The starting design is a 63-residue minibinder that lays its first strand alongside a strand of its target, a POTRA domain-containing protein from Pseudomonadota. Every structure and binding outcome here is a computed prediction, not a laboratory measurement.

Target: TRAATLALTFDSGPTFTIGALDVSGVRRYPEKIVHDVNPLAAGEIYDAKRITELQRQLQNTPYYASVAIDVADDVARPLDSPIHVKVSEYPYNSVRGGIGYATDTGPHIQGSYTYLDTFGAAWPLSVSGRIDQIQQYGQVQLSMPPGPRAWTNSILASYT

Starting binder: GHHEKYFFFEIHFGDDTLELSFFYKDSGVTIDILFVFEDGKLSIRISIDDNGEYEEIDFEINN

The two are predicted to dock like this:
Amino acid sequence: TRAATLALTFDSGPTFTIGALDVSGVRRYPEKIVHDVNPLAAGEIYDAKRITELQRQLQNTPYYASVAIDVADDVARPLDSPIHVKVSEYPYNSVRGGIGYATDTGPHIQGSYTYLDTFGAAWPLSVSGRIDQIQQYGQVQLSMPPGPRAWTNSILASYT
Amino acid sequence: GHHEKYFFFEIHFGDDTLELSFFYKDSGVTIDILFVFEDGKLSIRISIDDNGEYEEIDFEINN
């Protein structure tokens, strides 16, 4: 079950607005990535849906193993409330592999390798392939880190 | 009636960090094993879901 970070509600107190985005846990990948995918604007009225969108955007990138977001809710200082984002970063390299069998699809084998810091600039490079009874394919994809508004660009080559 | 068997693994590594994840599924039984080596510390998590009955064991070994 996905747990939302949306538990904050206002009840008879002042209106809360969003302040600065404070990031912790960044050691490997540029902190700019967190700020670039952030959909929130300073001064925006607090909305739990918007906090959830920030978490989703961060979780959609390949760099973070975990993302935790906390919003300060000091009723004595409701305006410009800081958002605290804590990340845990994946190391640069990953290898995935798998084999399986299902009665309706038969045996299969698949694998991939990803390097997250191509050019020293956090460009993900992935090489992958899969073989089953029906098809075989391979793929190489090089992607840029996400830019403002979480846009990404990639180059992909595949063979079937 | 659907019968399936899958084994997957995932390895993340670099900078003195190593994380190994193993996943095995046989119909209604799922086994996950996670090893994390970081800063001289090894953490191991083993979890089993047997047709909805979930059990988990965690270990930590320090230098």

Backbone hydrogen bonds join binder Lys5, Phe7, Phe9, Ile11 and Phe13 to the target between Tyr101 and Asn93. Binder Glu10 and Asp15 add salt bridges to target Arg96 and Arg28, respectively. Each round modifies the baseline, the best design so far.

Round 1 puts lysine in place of Glu4, threonine in place of Phe8, tyrosine in place of Phe9 and valine in place of Ile11. The predicted interface becomes far weaker, so the baseline stays. The phenylalanines originally cover target Arg96 through Gly98. Disturbing that packing may hurt, but the variant cannot be placed reliably enough to tell.

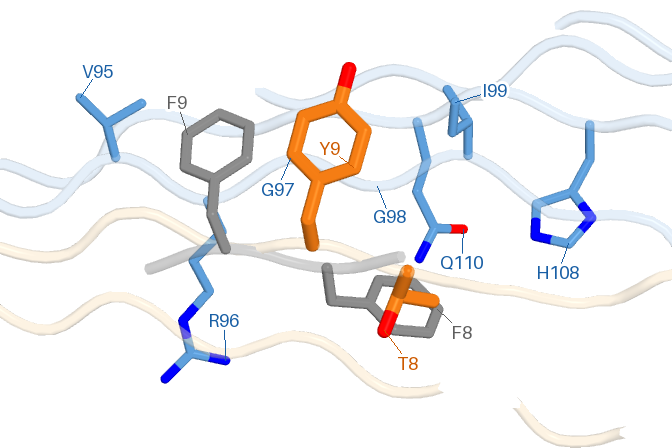
Thr8 and Tyr9 overlaid on the earlier pose near target Arg96, Gly97 and Gly98, with old side chains gray, new ones orange and target residues blue. Only one of the repeated predictions is pictured each time, with dashes for its possible hydrogen bonds; the description keeps to bonds found in a majority of the models.

Round 2 alters the binder with tyrosine in place of Phe8 and aspartate in place of Gly14. Its modelled grip tightens, and both substitutions carry forward. Tyr8 lies against target Arg96 and Gly97. Where glycine offered little contact, Asp14 meets target Pro91 and Tyr92 and takes over the Arg28 salt bridge from binder Asp15. Binder His12 also gains a hydrogen bond to target Ser94.

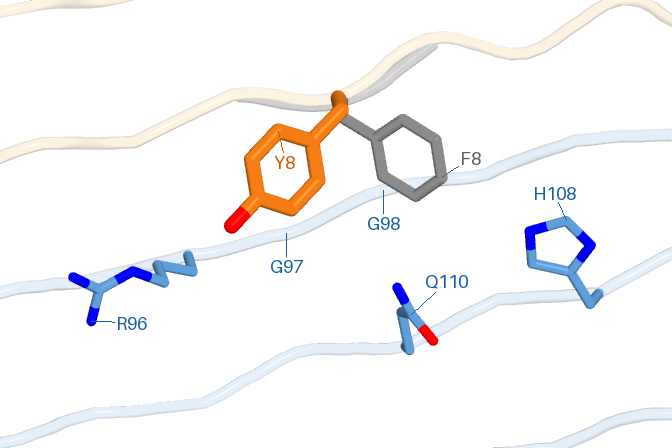
Tyrosine in place of Phe8, near target Arg96, Gly97 and Gly98.

Round 3 brings glutamate in place of both His3 and Lys5, lysine in place of Tyr8 and aspartate in place of Glu53. This mutant should bind more avidly, and it becomes the baseline. Glu3 forms a salt bridge with target Arg130, and Glu5 hydrogen-bonds to target Gln110. The backbone pairing with target Thr103 and Tyr101 shifts from binder positions 3 and 5 to 2 and 4. Lys8 only grazes the target and Asp53 makes no lasting contact, so the new glutamates seem the likelier contributors.

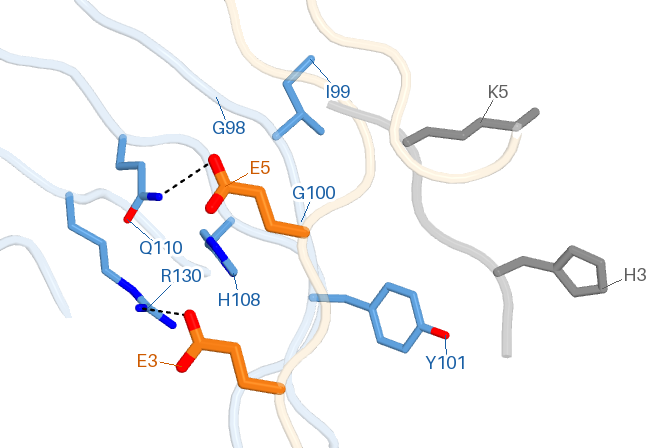
Glutamates in place of His3 and Lys5 near target Gln110 and Arg130, with the old binder overlaid on the new pose.

Round 4 has leucine in place of both Glu4 and Ile11, valine in place of Lys8 and lysine in place of Asp16. Predicted binding is far weaker than for the baseline, which stands. Both leucines preserve the backbone pairing, but Lys16 loses the aspartate's salt bridge to target Arg27. A positive charge near that arginine is a plausible culprit.

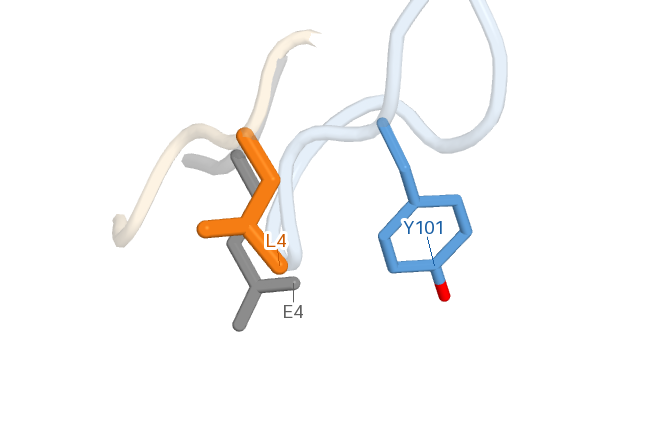
Leucine in place of Glu4, beside target Tyr101.

When round 5 introduces histidine in place of Glu4 and proline in place of Lys25, computed binding improves, and both are kept. His4 makes the same backbone bond to target Tyr101, while Pro25 sits in a loop with no stable target contact. Binder Phe9 picks up target Val95 as binder Glu3 lets go of His108, but these contacts do not clearly explain the gain.

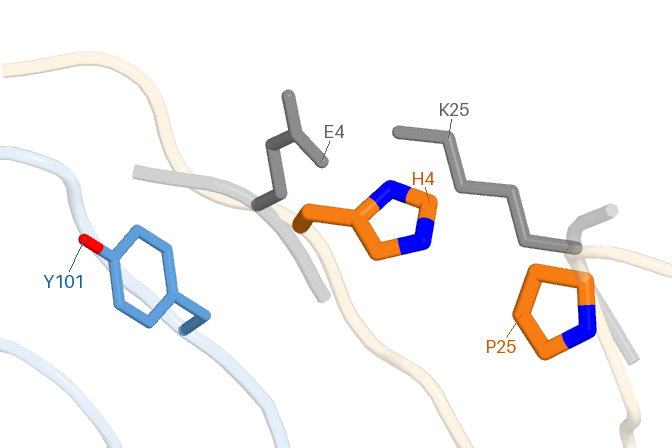
The His4 and Pro25 substitutions, shown with target Tyr101.

Round 6 tries alanine in place of His2, arginine in place of both Glu5 and Glu10, and methionine in place of Ile11. The interface is expected to become much weaker, and the set is dropped. No trustworthy pose emerges. In the baseline, Glu5 hydrogen-bonds to target His108 and Gln110 and Glu10 pairs with target Arg96, so the charge reversals probably spoil favorable partnerships.

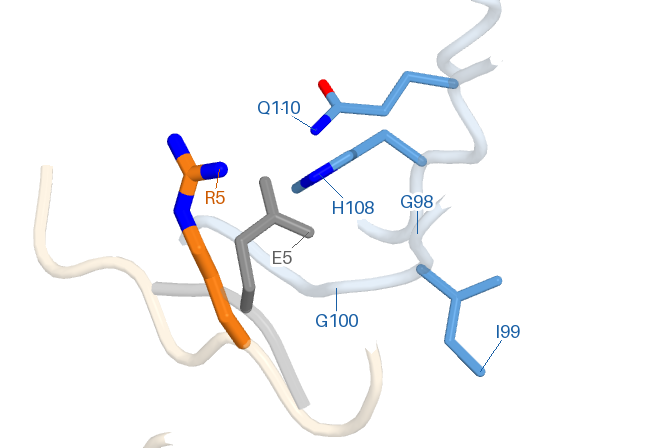
Arginine in place of Glu5, near target His108 and Gln110.

Round 7 gives the binder asparagine in place of Gly1 and isoleucine in place of Thr17. Its predicted grip stays about the same, and neither is adopted. Asn1 adds hydrogen bonds to target Thr103 and Asp104. Ile17 still touches target Pro91 but lacks the hydroxyl to bond with target Arg28. Gain and loss may cancel.

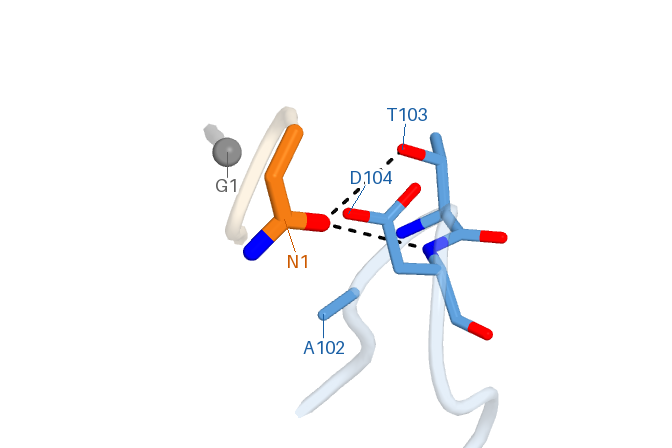
Asparagine in place of Gly1, near target Thr103 and Asp104.

The round 8 mutant carries leucine in place of Tyr6, isoleucine in place of Ser21 and phenylalanine in place of Tyr24. It should bind more tightly, and all three join the baseline. Leu6 keeps the backbone bond to target Ile99 and the packing against Ile99 and Gly100, while giving up Tyr101. Positions 21 and 24 have no persistent target contact before or after. Greasier side chains there might stabilize the binder's own sheet, but the interface offers no clear explanation.

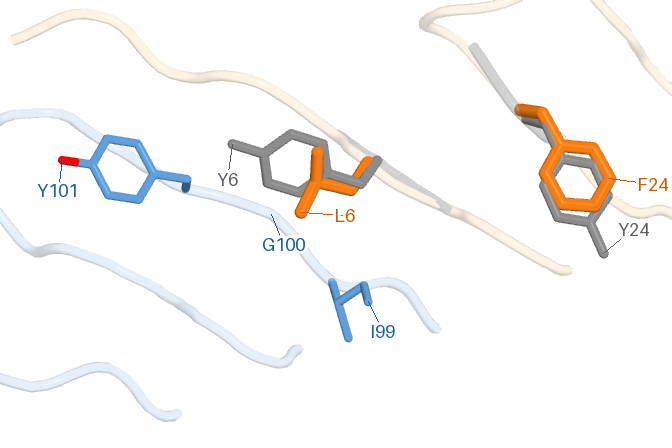
The Leu6 and Phe24 substitutions, shown with target Ile99, Gly100 and Tyr101.

With leucine in place of Glu10 and lysine in place of Asp16 in round 9, modelled binding is far weaker, and both are discarded. Leu10 still rests on target Arg96 but cannot form a salt bridge, and Lys16 forfeits the bridges to target Arg27 and Arg28. Lost charge pairing is the likely cost, though its split between the two sites is unknown.

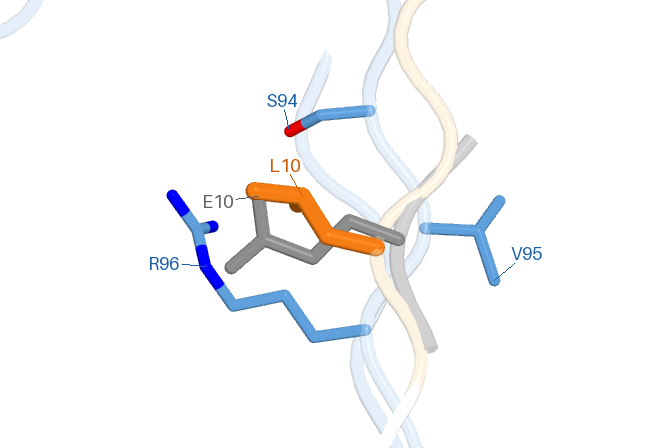
Leucine in place of Glu10, near target Ser94, Val95 and Arg96.

Round 10 introduces asparagine in place of both His4 and Leu6, and tyrosine in place of both Phe7 and Phe13. Predicted binding weakens sharply, leaving the baseline unchanged. All four original residues pair with the target backbone, and Leu6 and Phe7 also lean on target Ile99. Added polarity may suit that hydrophobic spot poorly, although the variant's placement is too uncertain to confirm it.

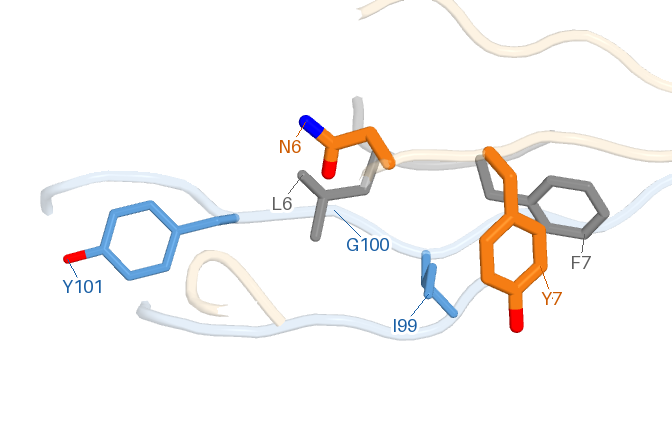
Asn6 and Tyr7 overlaid on the earlier pose, near target Ile99, Gly100 and Tyr101.

Round 11 uses tyrosine in place of Ile11, glutamate in place of Asp14 and arginine in place of Asp16. The computed interface becomes far weaker, and nothing is kept. Tyr11 retains the backbone bond to target Val95, and Glu14 retains the bridge to target Arg28. Arg16, however, loses both target Arg27 and Arg28, again suggesting that this loop needs negative charge.

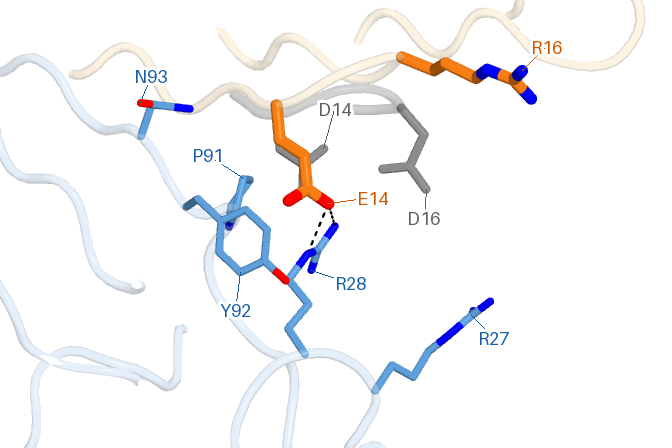
The Glu14 and Arg16 substitutions, near target Arg27, Arg28, Pro91 and Tyr92.

Round 12 alters the binder with aspartate in place of Glu5 and arginine in place of His12. Its predicted grip loosens, so the baseline holds. The shorter Asp5 loses the hydrogen bond to target Gln110. Arg12 keeps the histidine's packing around target Tyr90 and Pro91, but drops the Ser94 hydrogen bond and brings a like charge close to target Arg96.

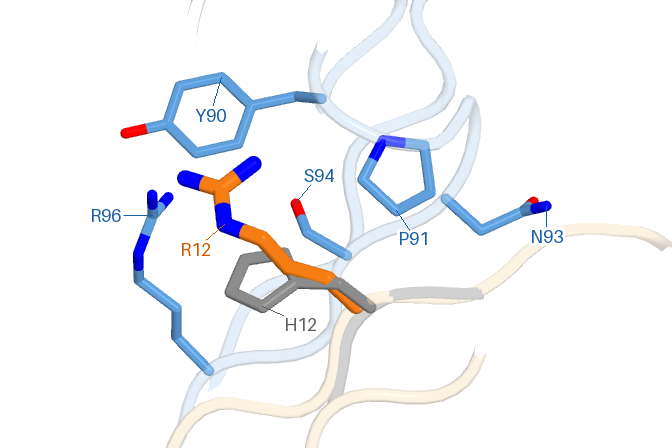
Arginine in place of His12, near target Tyr90, Pro91, Ser94 and Arg96.

The round 13 mutant has asparagine in place of Lys8 and tryptophan in place of both Ile11 and Asp16. It should bind less avidly, and is set aside. Position 8 remains marginal and position 11 keeps its backbone bond. Trp16 spreads over target Arg27, Arg28 and Tyr92, but that packing may not repay the lost salt bridges.

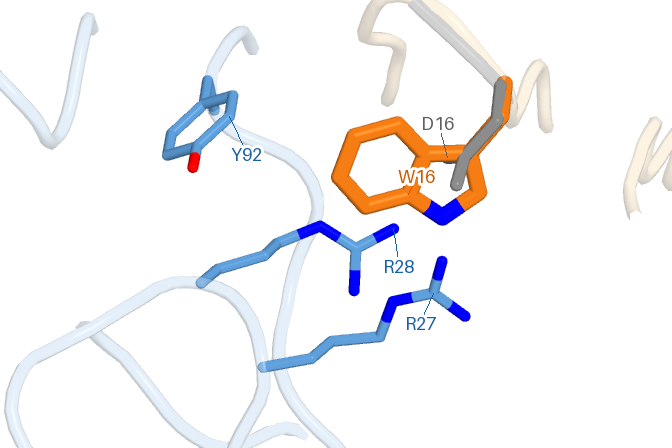
Tryptophan in place of Asp16, near target Arg27, Arg28 and Tyr92.

Round 14 puts serine in place of Glu3, glutamate in place of His12, asparagine in place of Phe13 and phenylalanine in place of Asp14. Expected binding is far weaker than for the baseline, which remains. The acids that paired with target Arg130 and Arg28 are gone, as are the rings that rested on target Tyr90 and Asn93. Without a dependable pose, the cause stays open.

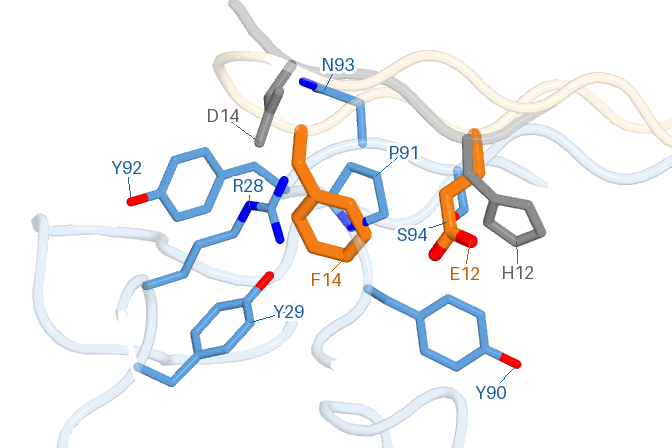
Glu12 and Phe14 overlaid on the earlier pose, near target Arg28, Tyr90, Pro91 and Ser94.

When round 15 introduces leucine in place of His4 and valine in place of Phe7, modelled binding falls steeply, and neither survives. Leu4 loses the backbone bond to target Tyr101, while Val7 pairs with target Thr103 instead of Ile99. The strand appears to have slipped, hinting that the original residues help hold its alignment.

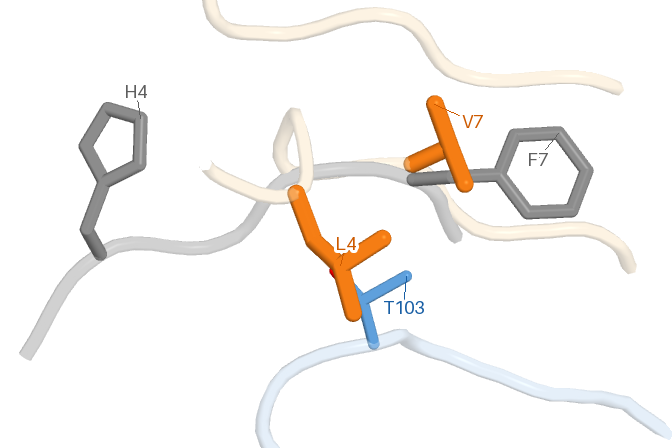
The Leu4 and Val7 substitutions and target Thr103, with the old binder overlaid on the new pose.

Round 16 tries methionine in place of Phe7, arginine in place of Glu10 and phenylalanine in place of Ile11. The predicted interface becomes much weaker, and the baseline is retained. Phe11 gains packing against target Val95, but Met7 keeps only the backbone bond to target Ile99. Arg10 swaps a salt bridge with target Arg96 for probable repulsion.

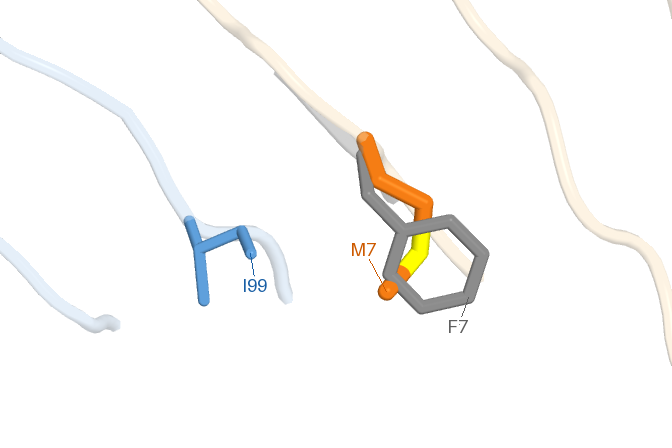
Methionine in place of Phe7, beside target Ile99.

The best design overall is the one from round 8, which also inherits from rounds 2, 3 and 5. Its interface is confidently modelled, and it is predicted to bind far better than the start.

Final binder: GHEHELFKFEIHFDDDTLELIFFFPDSGVTIDILFVFEDGKLSIRISIDDNGDYEEIDFEINN

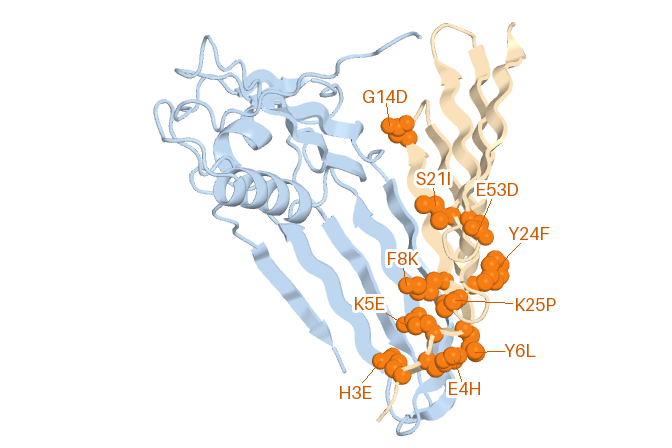
The final complex, with the target pale blue, the binder pale orange and side chains that differ from the start as orange spheres.

For this target, the predictions favor a binder strand whose backbone pairs from target Thr103 to Asn93, through binder positions 2, 4, 6, 7, 9, 11 and 13. Its middle is hydrophobic, with Leu6 and Phe7 on target Ile99 and Phe9 over target Val95 to Gly97. Acids meet the target's arginines: binder Glu3 with Arg130, Glu10 with Arg96, Asp14 with Arg28, and Asp16 with both Arg27 and Arg28. Polar binder residues Glu5 and His12 add hydrogen bonds to target Gln110 and Ser94.

The predictions disfavor positive charge at binder positions 10, 12 and 16, and trading a salt bridge for hydrophobic bulk. Every variant replacing Phe7 or Ile11 also fares worse. Because the substitutions come in groups, these preferences are inferences, and the most consistent is to keep the strand aligned and the acids facing the target's arginines.